# Mutating a minibinder against ZapB

The target is cell division protein ZapB from Bacteroidales.

Target sequence: MASELQETLARIVTKSKVLVDKYHVLNAEKERLEQVVAQLQSEVEVLKKENEKLSTDNHYLTMARHFVPNSEKAAEAKKMISSLVRDIDKCISQLNE

Starting binder: MSPKLRAIKEQLEDPARHLEIIKNGLESLGDYATPEEKELIVESERAIAIAEALIAYIEEISQ

Structure prediction before any mutation:
Amino acid sequence: MASELQETLARIVTKSKVLVDKYHVLNAEKERLEQVVAQLQSEVEVLKKENEKLSTDNHYLTMARHFVPNSEKAAEAKKMISSLVRDIDKCISQLNE
Amino acid sequence: MSPKLRAIKEQLEDPARHLEIIKNGLESLGDYATPEEKELIVESERAIAIAEALIAYIEEISQ
């Protein structure tokens, strides 16, 4: 009678140890994957910023290549210059804060 | 250099570079440039000088 109950308890203890070991392995892998995800998110942010910079540079270079004596291009250039001056003015404000 | 000052310096470099691109494009018109286009060249030169002076100031105070 006691042997049958003891065998069942021993199996429960053994399976419980296996589950604890699997939990620790899984938790370590979860932490490793979280670290990889954080690194990849940082890389994506860097590449996104670089893509935006290159796209913007291309826009200005394309517009500058097509300057001809033409009032429409002068108006477009004026808008671009005004926007860039506002960006510089924002930087001045940040320095004063 | 502090992170704030580094960020402001980086934010100045792009507008200055883009203004130089536009200014050089306008300058390629030469004597055909209208009075308005010549004024835009002058405005661009002034804005570039301001941005460069601010960058130099940030570098000086950051040592």

All structures here are computed rather than measured, as is every verdict on whether a mutation strengthens, weakens or preserves binding.

## H18K + S44A

What happens when binder His18 in helix 1 becomes lysine and Ser44 in helix 2 becomes alanine?

Prediction: The effect is neutral, so the starting design remains the parent, the best design so far. Lysine keeps the histidine's packing against target Tyr60 and Leu84, but loses Thr56 and Asp57, including a hydrogen bond to the latter. Position 44 only grazes target Ile81 either way.

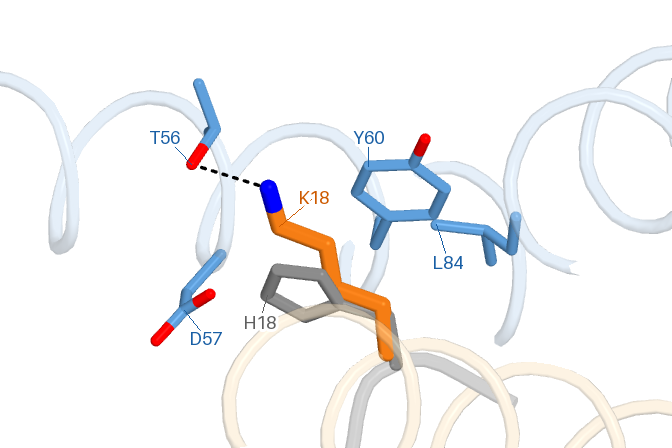
H18K beside target Thr56, Asp57, Tyr60 and Leu84, with the old side chain gray, the new one orange and target residues blue. In every panel, a dashed line is a polar contact in that particular model; the text follows the consensus of the predictions, so the two can differ.

## L19F

How does the binder fare with phenylalanine replacing Leu19 in helix 1?

Prediction: The effect is strongly negative. Leucine rests against target Ile81 and Leu84, whereas the mutant cannot be placed reliably on the target. The larger, rigid ring may not fit there.

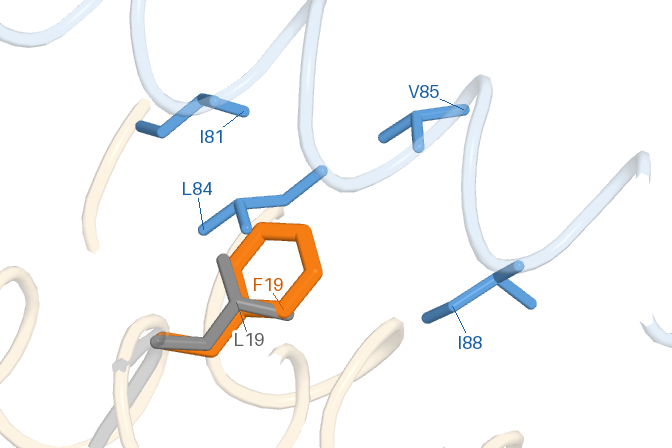
L19F with target Ile81, Leu84, Val85 and Ile88.

## Q11K

What does lysine do in place of binder Gln11 in helix 1?

Prediction: Essentially nothing changes, and the parent stays. Both side chains only brush target Cys91 and Gln94, and the added charge finds no partner in this model.

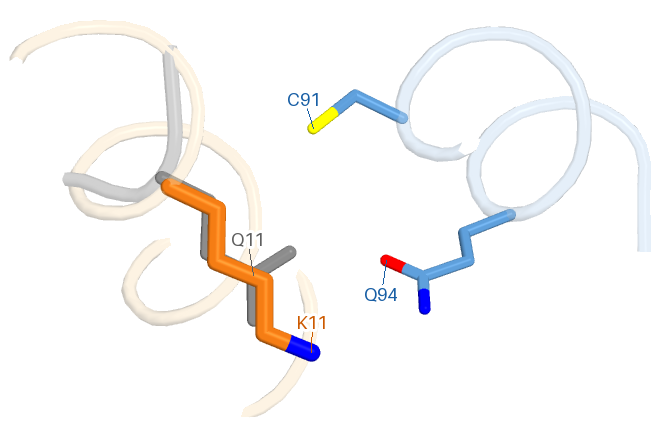
Q11K near target Cys91 and Gln94.

## I50V

What follows from shortening binder Ile50 in helix 2 to valine?

Prediction: The result is neutral, and Ile50 is kept. Either residue makes only glancing contact with target Ile88 and Ile92, so the missing methyl group probably contributes little.

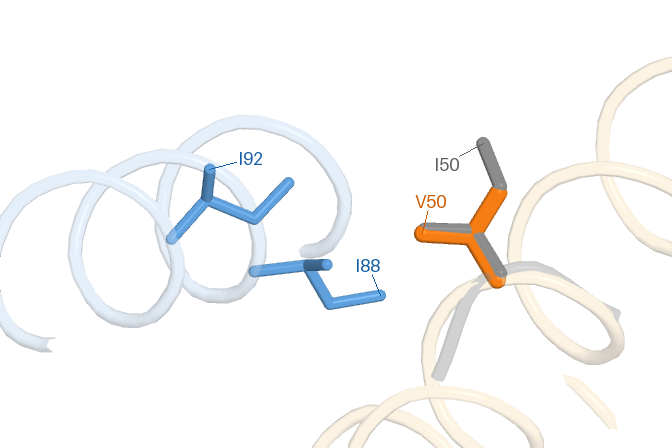
I50V near target Ile88 and Ile92.

## P15T + A47L

What if binder Pro15 in helix 1 becomes threonine and Ala47 in helix 2 becomes leucine?

Prediction: The effect is positive, and this mutant becomes the parent. Leu47 packs against target Val85 and Ile88, which alanine scarcely reaches. Thr15 retains proline's contacts with target Leu84 and Ile88 but leaves Asp87.

Elsewhere, binder Lys4 gains a salt bridge to target Glu97, and binder Gln11 and Thr34 meet target Cys91 and Pro69, respectively. Binder Leu12 and Ala51 ease away from target Ile88. Fuller coverage of a hydrophobic patch is a plausible explanation, though neither mutation can be credited alone.

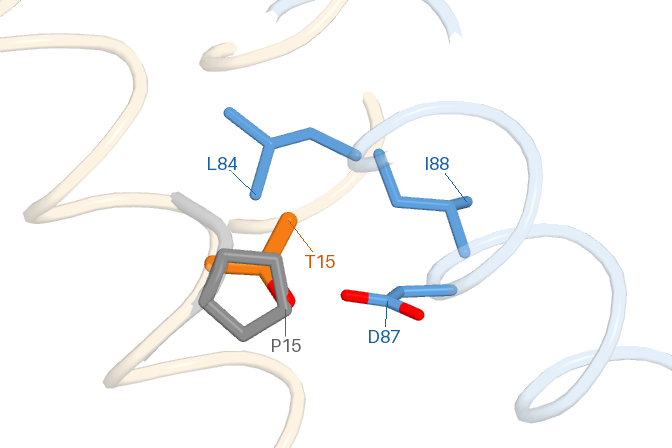
P15T with target Leu84, Asp87 and Ile88.

## L26Y + E36M

How do tyrosine for binder Leu26 in helix 1 and methionine for Glu36 in helix 2 compare with the parent?

Prediction: Together they have a large negative effect. Tyr26 keeps target Phe67 and adds Ala77, while Met36 lies against target Ala74 as glutamate does. Binder Glu43 gains target Ile81, but binder Ile22 loses Phe67, and binder Leu29 and Tyr32 both lose Pro69. The bulkier tyrosine may disturb packing along this target loop, although its role is not isolated.

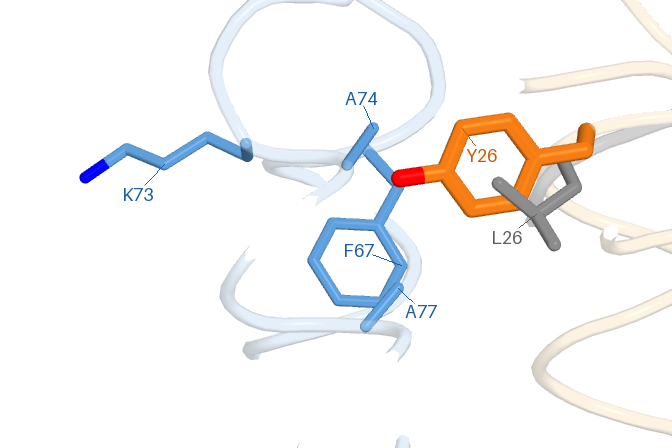
L26Y with target Phe67, Lys73, Ala74 and Ala77.

## I22L + L29I

What comes of changing binder Ile22 to leucine and Leu29 to isoleucine, both in helix 1?

Prediction: The exchange is neutral and is not adopted. Position 22 keeps target Tyr60, Phe67 and Met80 while losing Ile81. Position 29 still meets target Phe67, Val68 and Pro69. Preserving size and hydrophobicity appears sufficient, despite the altered branching.

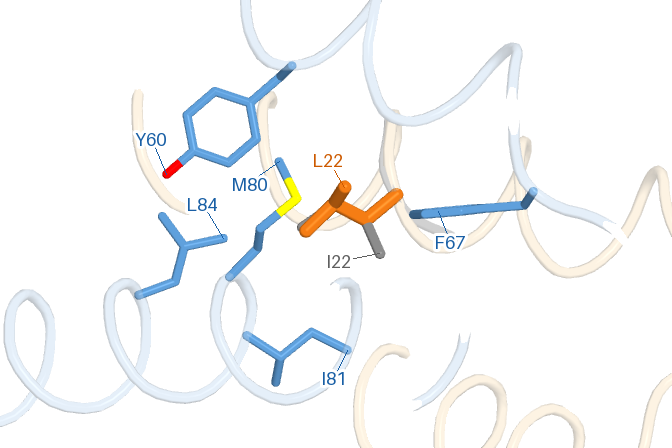
I22L among target Tyr60, Phe67, Met80, Ile81 and Leu84.

## I21R

What happens with arginine at binder Ile21 in helix 1?

Prediction: The effect is negative. Isoleucine covers target Tyr60 and Leu61, while arginine finds no lasting contact. Binder Arg17 also loses its salt bridge to target Asp57 and its proximity to Lys53, and binder His18 loses target Thr56. A flexible, charged side chain seems poorly suited to this hydrophobic spot.

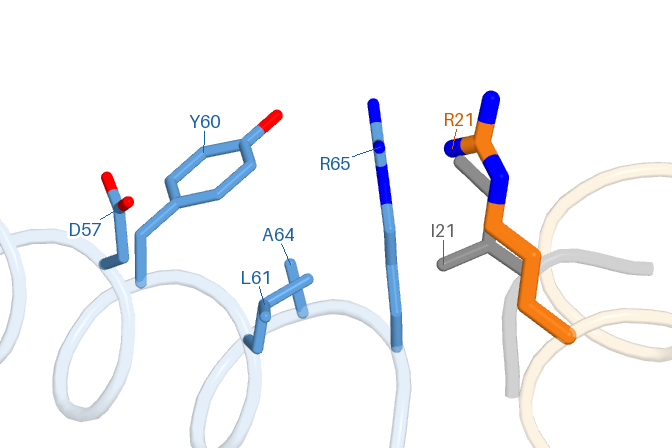
I21R with target Asp57, Tyr60, Leu61, Ala64 and Arg65.

## L26M + A51M

How does the binder respond to methionine at both Leu26 in helix 1 and Ala51 in helix 2?

Prediction: This pair has a negative effect. Met26 preserves the contact with target Phe67, and Met51 packs against target Ile88, which alanine only skims. The contacts do not explain the decline.

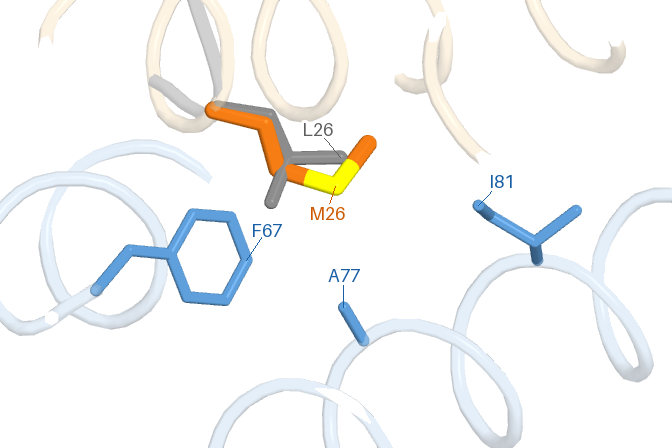
L26M beside target Phe67, Ala77 and Ile81.

## Y32V + L54E

What if Tyr32 in the binder's loop becomes valine and Leu54 in helix 2 becomes glutamate?

Prediction: The net effect is neutral, leaving the parent in place. Position 32 still touches target Pro69, though binder Leu29 no longer does. Glu54 packs against target Ile92 as leucine does, perhaps using its methylene groups while the charge faces water.

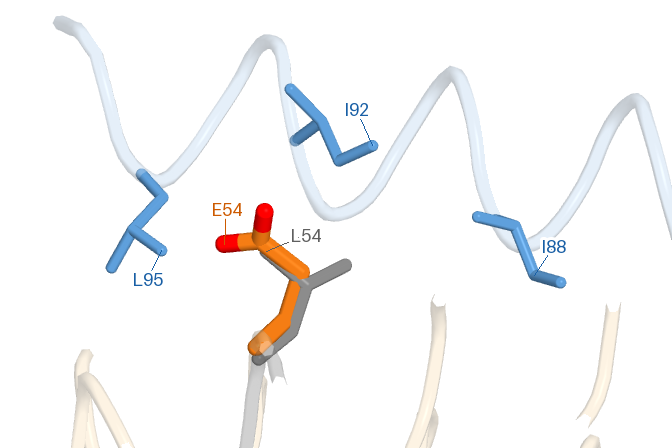
L54E with target Ile88, Ile92 and Leu95.

## E36F

What does phenylalanine do in place of binder Glu36, near the start of helix 2?

Prediction: Its effect is positive, and E36F joins P15T + A47L in the parent. Glutamate packs only against target Ala74, whereas the ring spans Ser71, Ala74 and Lys78. Nearby, binder Thr34 gains a hydrogen bond to target Ser71, binder Glu37 meets target Pro69, and binder Glu43 forms a salt bridge with target Lys78. A broad ring can cover a small alanine and the hydrocarbon stem of a lysine, which may settle this end of the binder.

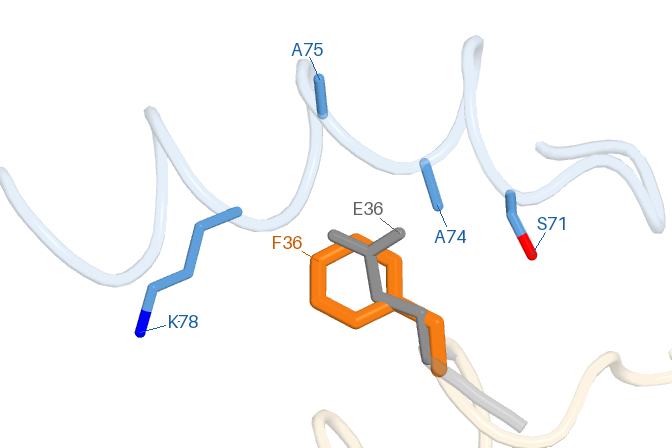
E36F with target Ser71, Ala74, Ala75 and Lys78.

## I8A + R17L

What results when binder Ile8 becomes alanine and Arg17 becomes leucine, both in helix 1?

Prediction: A strongly negative effect follows. Ile8 packs against target Cys91, Gln94 and Leu95, but alanine merely grazes the first two. Leu17 removes a like-charge pairing with target Lys53 at the price of the salt bridge to Asp57. Binder Ile22 also loses target Phe67, and binder Thr34 loses target Pro69 and Asn70. Lost packing and lost charge pairing could both contribute.

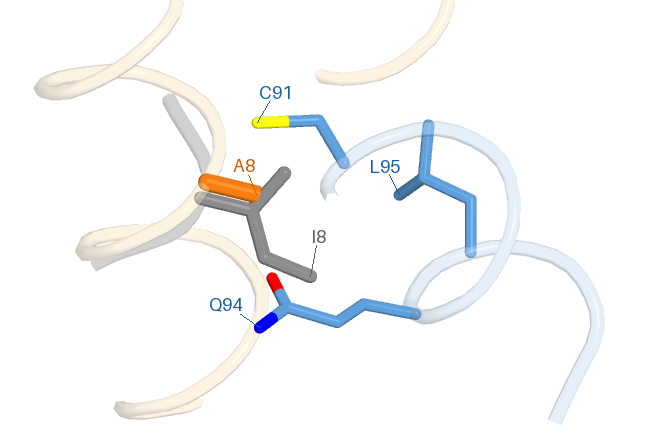
I8A beside target Cys91, Gln94 and Leu95.

## L19Q + F36H

How does the binder fare with glutamine for Leu19 in helix 1 and histidine for Phe36 in helix 2?

Prediction: The effect is negative by a wide margin. In the parent, Leu19 meets target Leu84, and Phe36 covers target Ser71, Ala74 and Lys78. The mutant yields no trustworthy bound arrangement. Making both packing residues more polar may be responsible, but their shares cannot be separated.

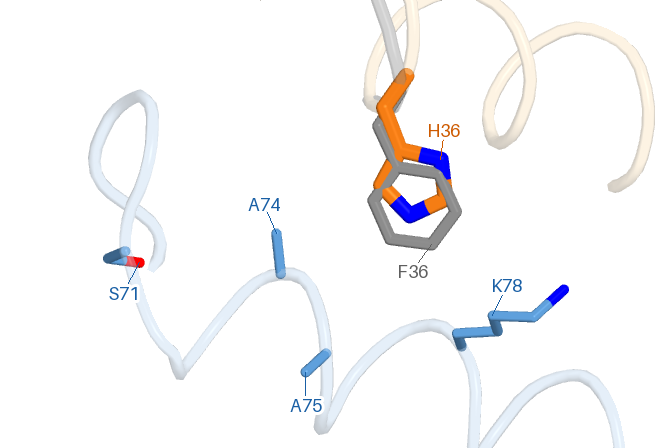
F36H with target Ser71, Ala74, Ala75 and Lys78.

## A33R

What happens when Ala33 in the binder's loop becomes arginine?

Prediction: The effect is large and negative. Alanine lightly touches target Pro69, and arginine holds no stable contact. Binder Thr34 loses its packing with target Pro69 and its hydrogen bond to Ser71, and binder Phe36 also leaves Ser71. A larger residue may keep the two proteins' loops from fitting together.

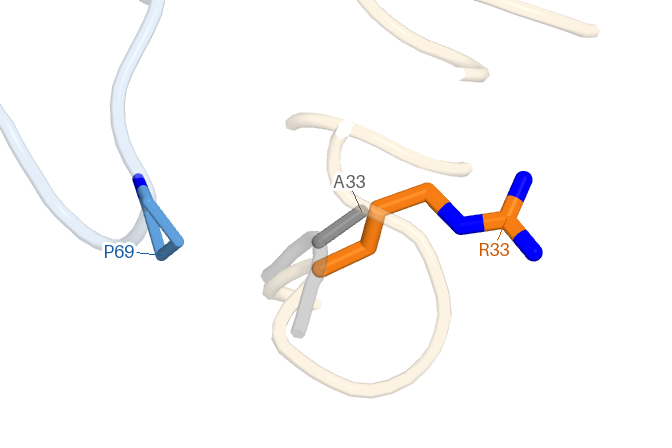
A33R near target Pro69.

## L54H

What is the result of histidine at binder Leu54 in helix 2?

Prediction: It has a negative effect. Histidine keeps target Ile92 and adds Leu95, yet distant binder Thr34 loses target Pro69, Asn70 and its hydrogen bond to Ser71. The local contacts offer no explanation, and polarity alone is unlikely to be one, since glutamate is tolerated here alongside Y32V.

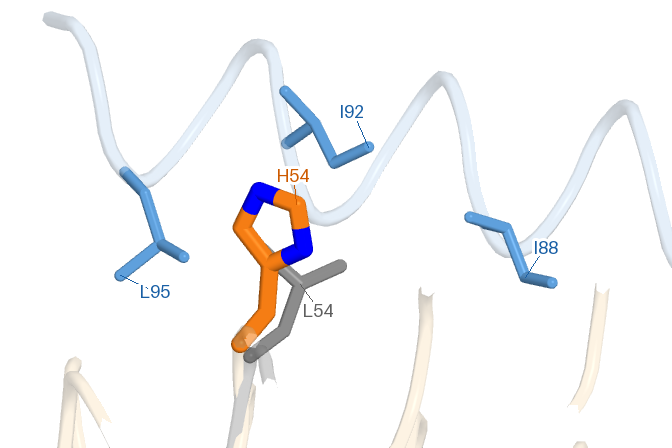
L54H with target Ile88, Ile92 and Leu95.

## Q11K + H18K

What if binder Gln11 and His18 in helix 1 both become lysine?

Prediction: The combined effect is strongly negative. Lys11 keeps target Cys91 and adds packing and a salt bridge with Asp87. Lys18 retains target Thr56, Tyr60 and Leu84 but loses Asp57 and its hydrogen bond. Binder Thr34 lets go of target Pro69, Asn70 and Ser71.

Each mutation appears in a neutral mutant of the starting design. The difference may come from combining them or from the changed parent, so tolerance need not transfer between designs.

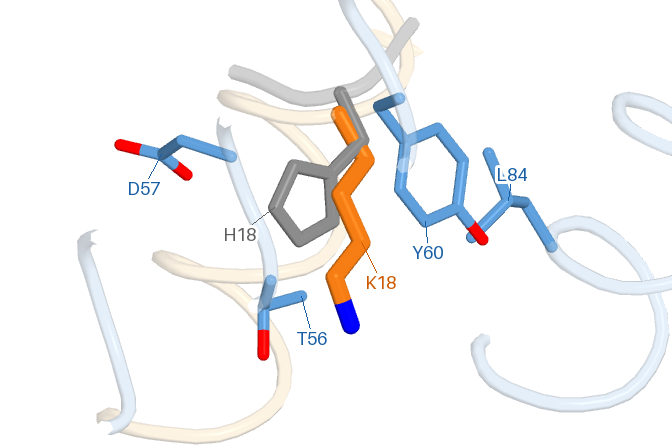
H18K with target Thr56, Asp57, Tyr60 and Leu84.

## L54I

How does isoleucine compare with binder Leu54 in helix 2?

Prediction: The effect is neutral, and leucine stays. Both pack against target Ile92, as might be expected of similarly sized hydrophobic residues. Binder Leu12 regains target Ile88 without evident benefit.

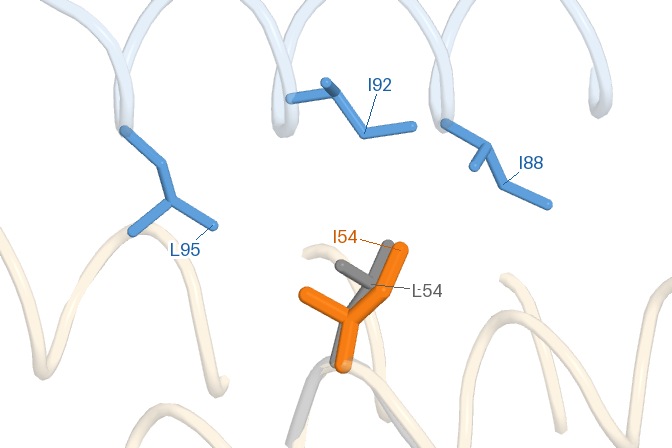
L54I beside target Ile88, Ile92 and Leu95.

## I58K

What does lysine do at binder Ile58, toward the end of helix 2?

Prediction: The mutation has a strongly negative effect. Isoleucine lies against target Leu95, while lysine makes no persistent contact. Far away, binder Thr34 and Phe36 both lose target Ser71. Trading a hydrophobic contact for a charge may loosen the binder along its length.

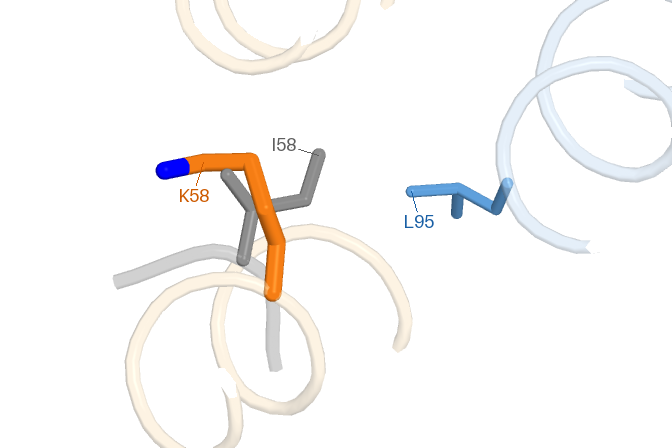
I58K near target Leu95.

## H18N + A33L

What follows when binder His18 in helix 1 becomes asparagine and Ala33 in the loop becomes leucine?

Prediction: Their effect is heavily negative. Asn18 keeps only target Leu84, giving up Thr56, Tyr60 and the hydrogen-bonded Asp57. Leu33 has no consistent contact, where alanine brushes target Pro69. Binder Arg17 leaves target Lys53 and Asp57, and binder Ile21 leaves Tyr60, while binder Leu26 and Leu29 pick up target Ala77 and Lys73, respectively. This suggests a shifted binder, to which either mutation could contribute.

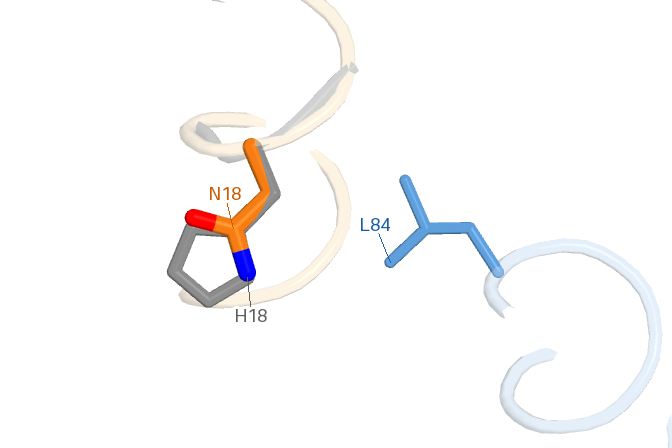
H18N near target Leu84, with the old binder laid onto the new pose.

## P15T + A47L + E36F

Which design comes out best overall?

Prediction: The last parent does, carrying P15T + A47L + E36F. Relative to the start, the predicted effect is strongly positive, and the interface is modelled with confidence.

Final binder: MSPKLRAIKEQLEDTARHLEIIKNGLESLGDYATPFEKELIVESERLIAIAEALIAYIEEISQ

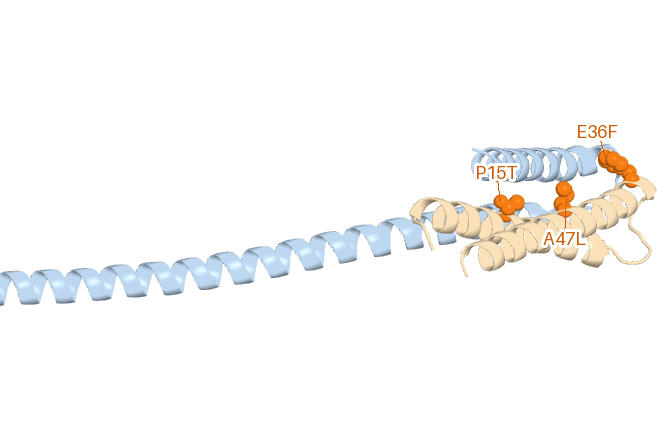
The whole final complex, with the target pale blue, the binder pale orange and side chains that differ from the start as orange spheres.

## What does ZapB want from a binder?

The predictions favor a long hydrophobic face across both binder helices. Single mutations support leucine at binder position 19 against target Leu84, and isoleucine at 21 against Tyr60 and Leu61 and at 58 against Leu95. They also favor phenylalanine at binder position 36, over target Ser71, Ala74 and Lys78.

Paired mutations give less direct support to binder Ile8 near target Cys91, binder Leu26 on target Phe67, and binder Thr15 with Leu47 around target Ile88. Binder positions 22 and 29 add aliphatic packing and accept a leucine–isoleucine swap.

The favored design also has polar anchors: binder Arg17 and His18 with target Asp57, binder Thr34 with target Ser71, and salt bridges from binder Lys4 and Glu43 to target Glu97 and Lys78, respectively. Many poorer mutants lose the Thr34 contacts, and keeping neighboring Ala33 small appears safest.

The predictions argue against phenylalanine at binder position 19, positive charge at 21 or 58, bulk at 33, histidine at 54, and lysines at 11 and 18 together. Conservative changes at 44, 50 and 54 appear tolerated. An added local contact is not enough by itself to raise predicted binding, so each mutation is best judged across the whole interface.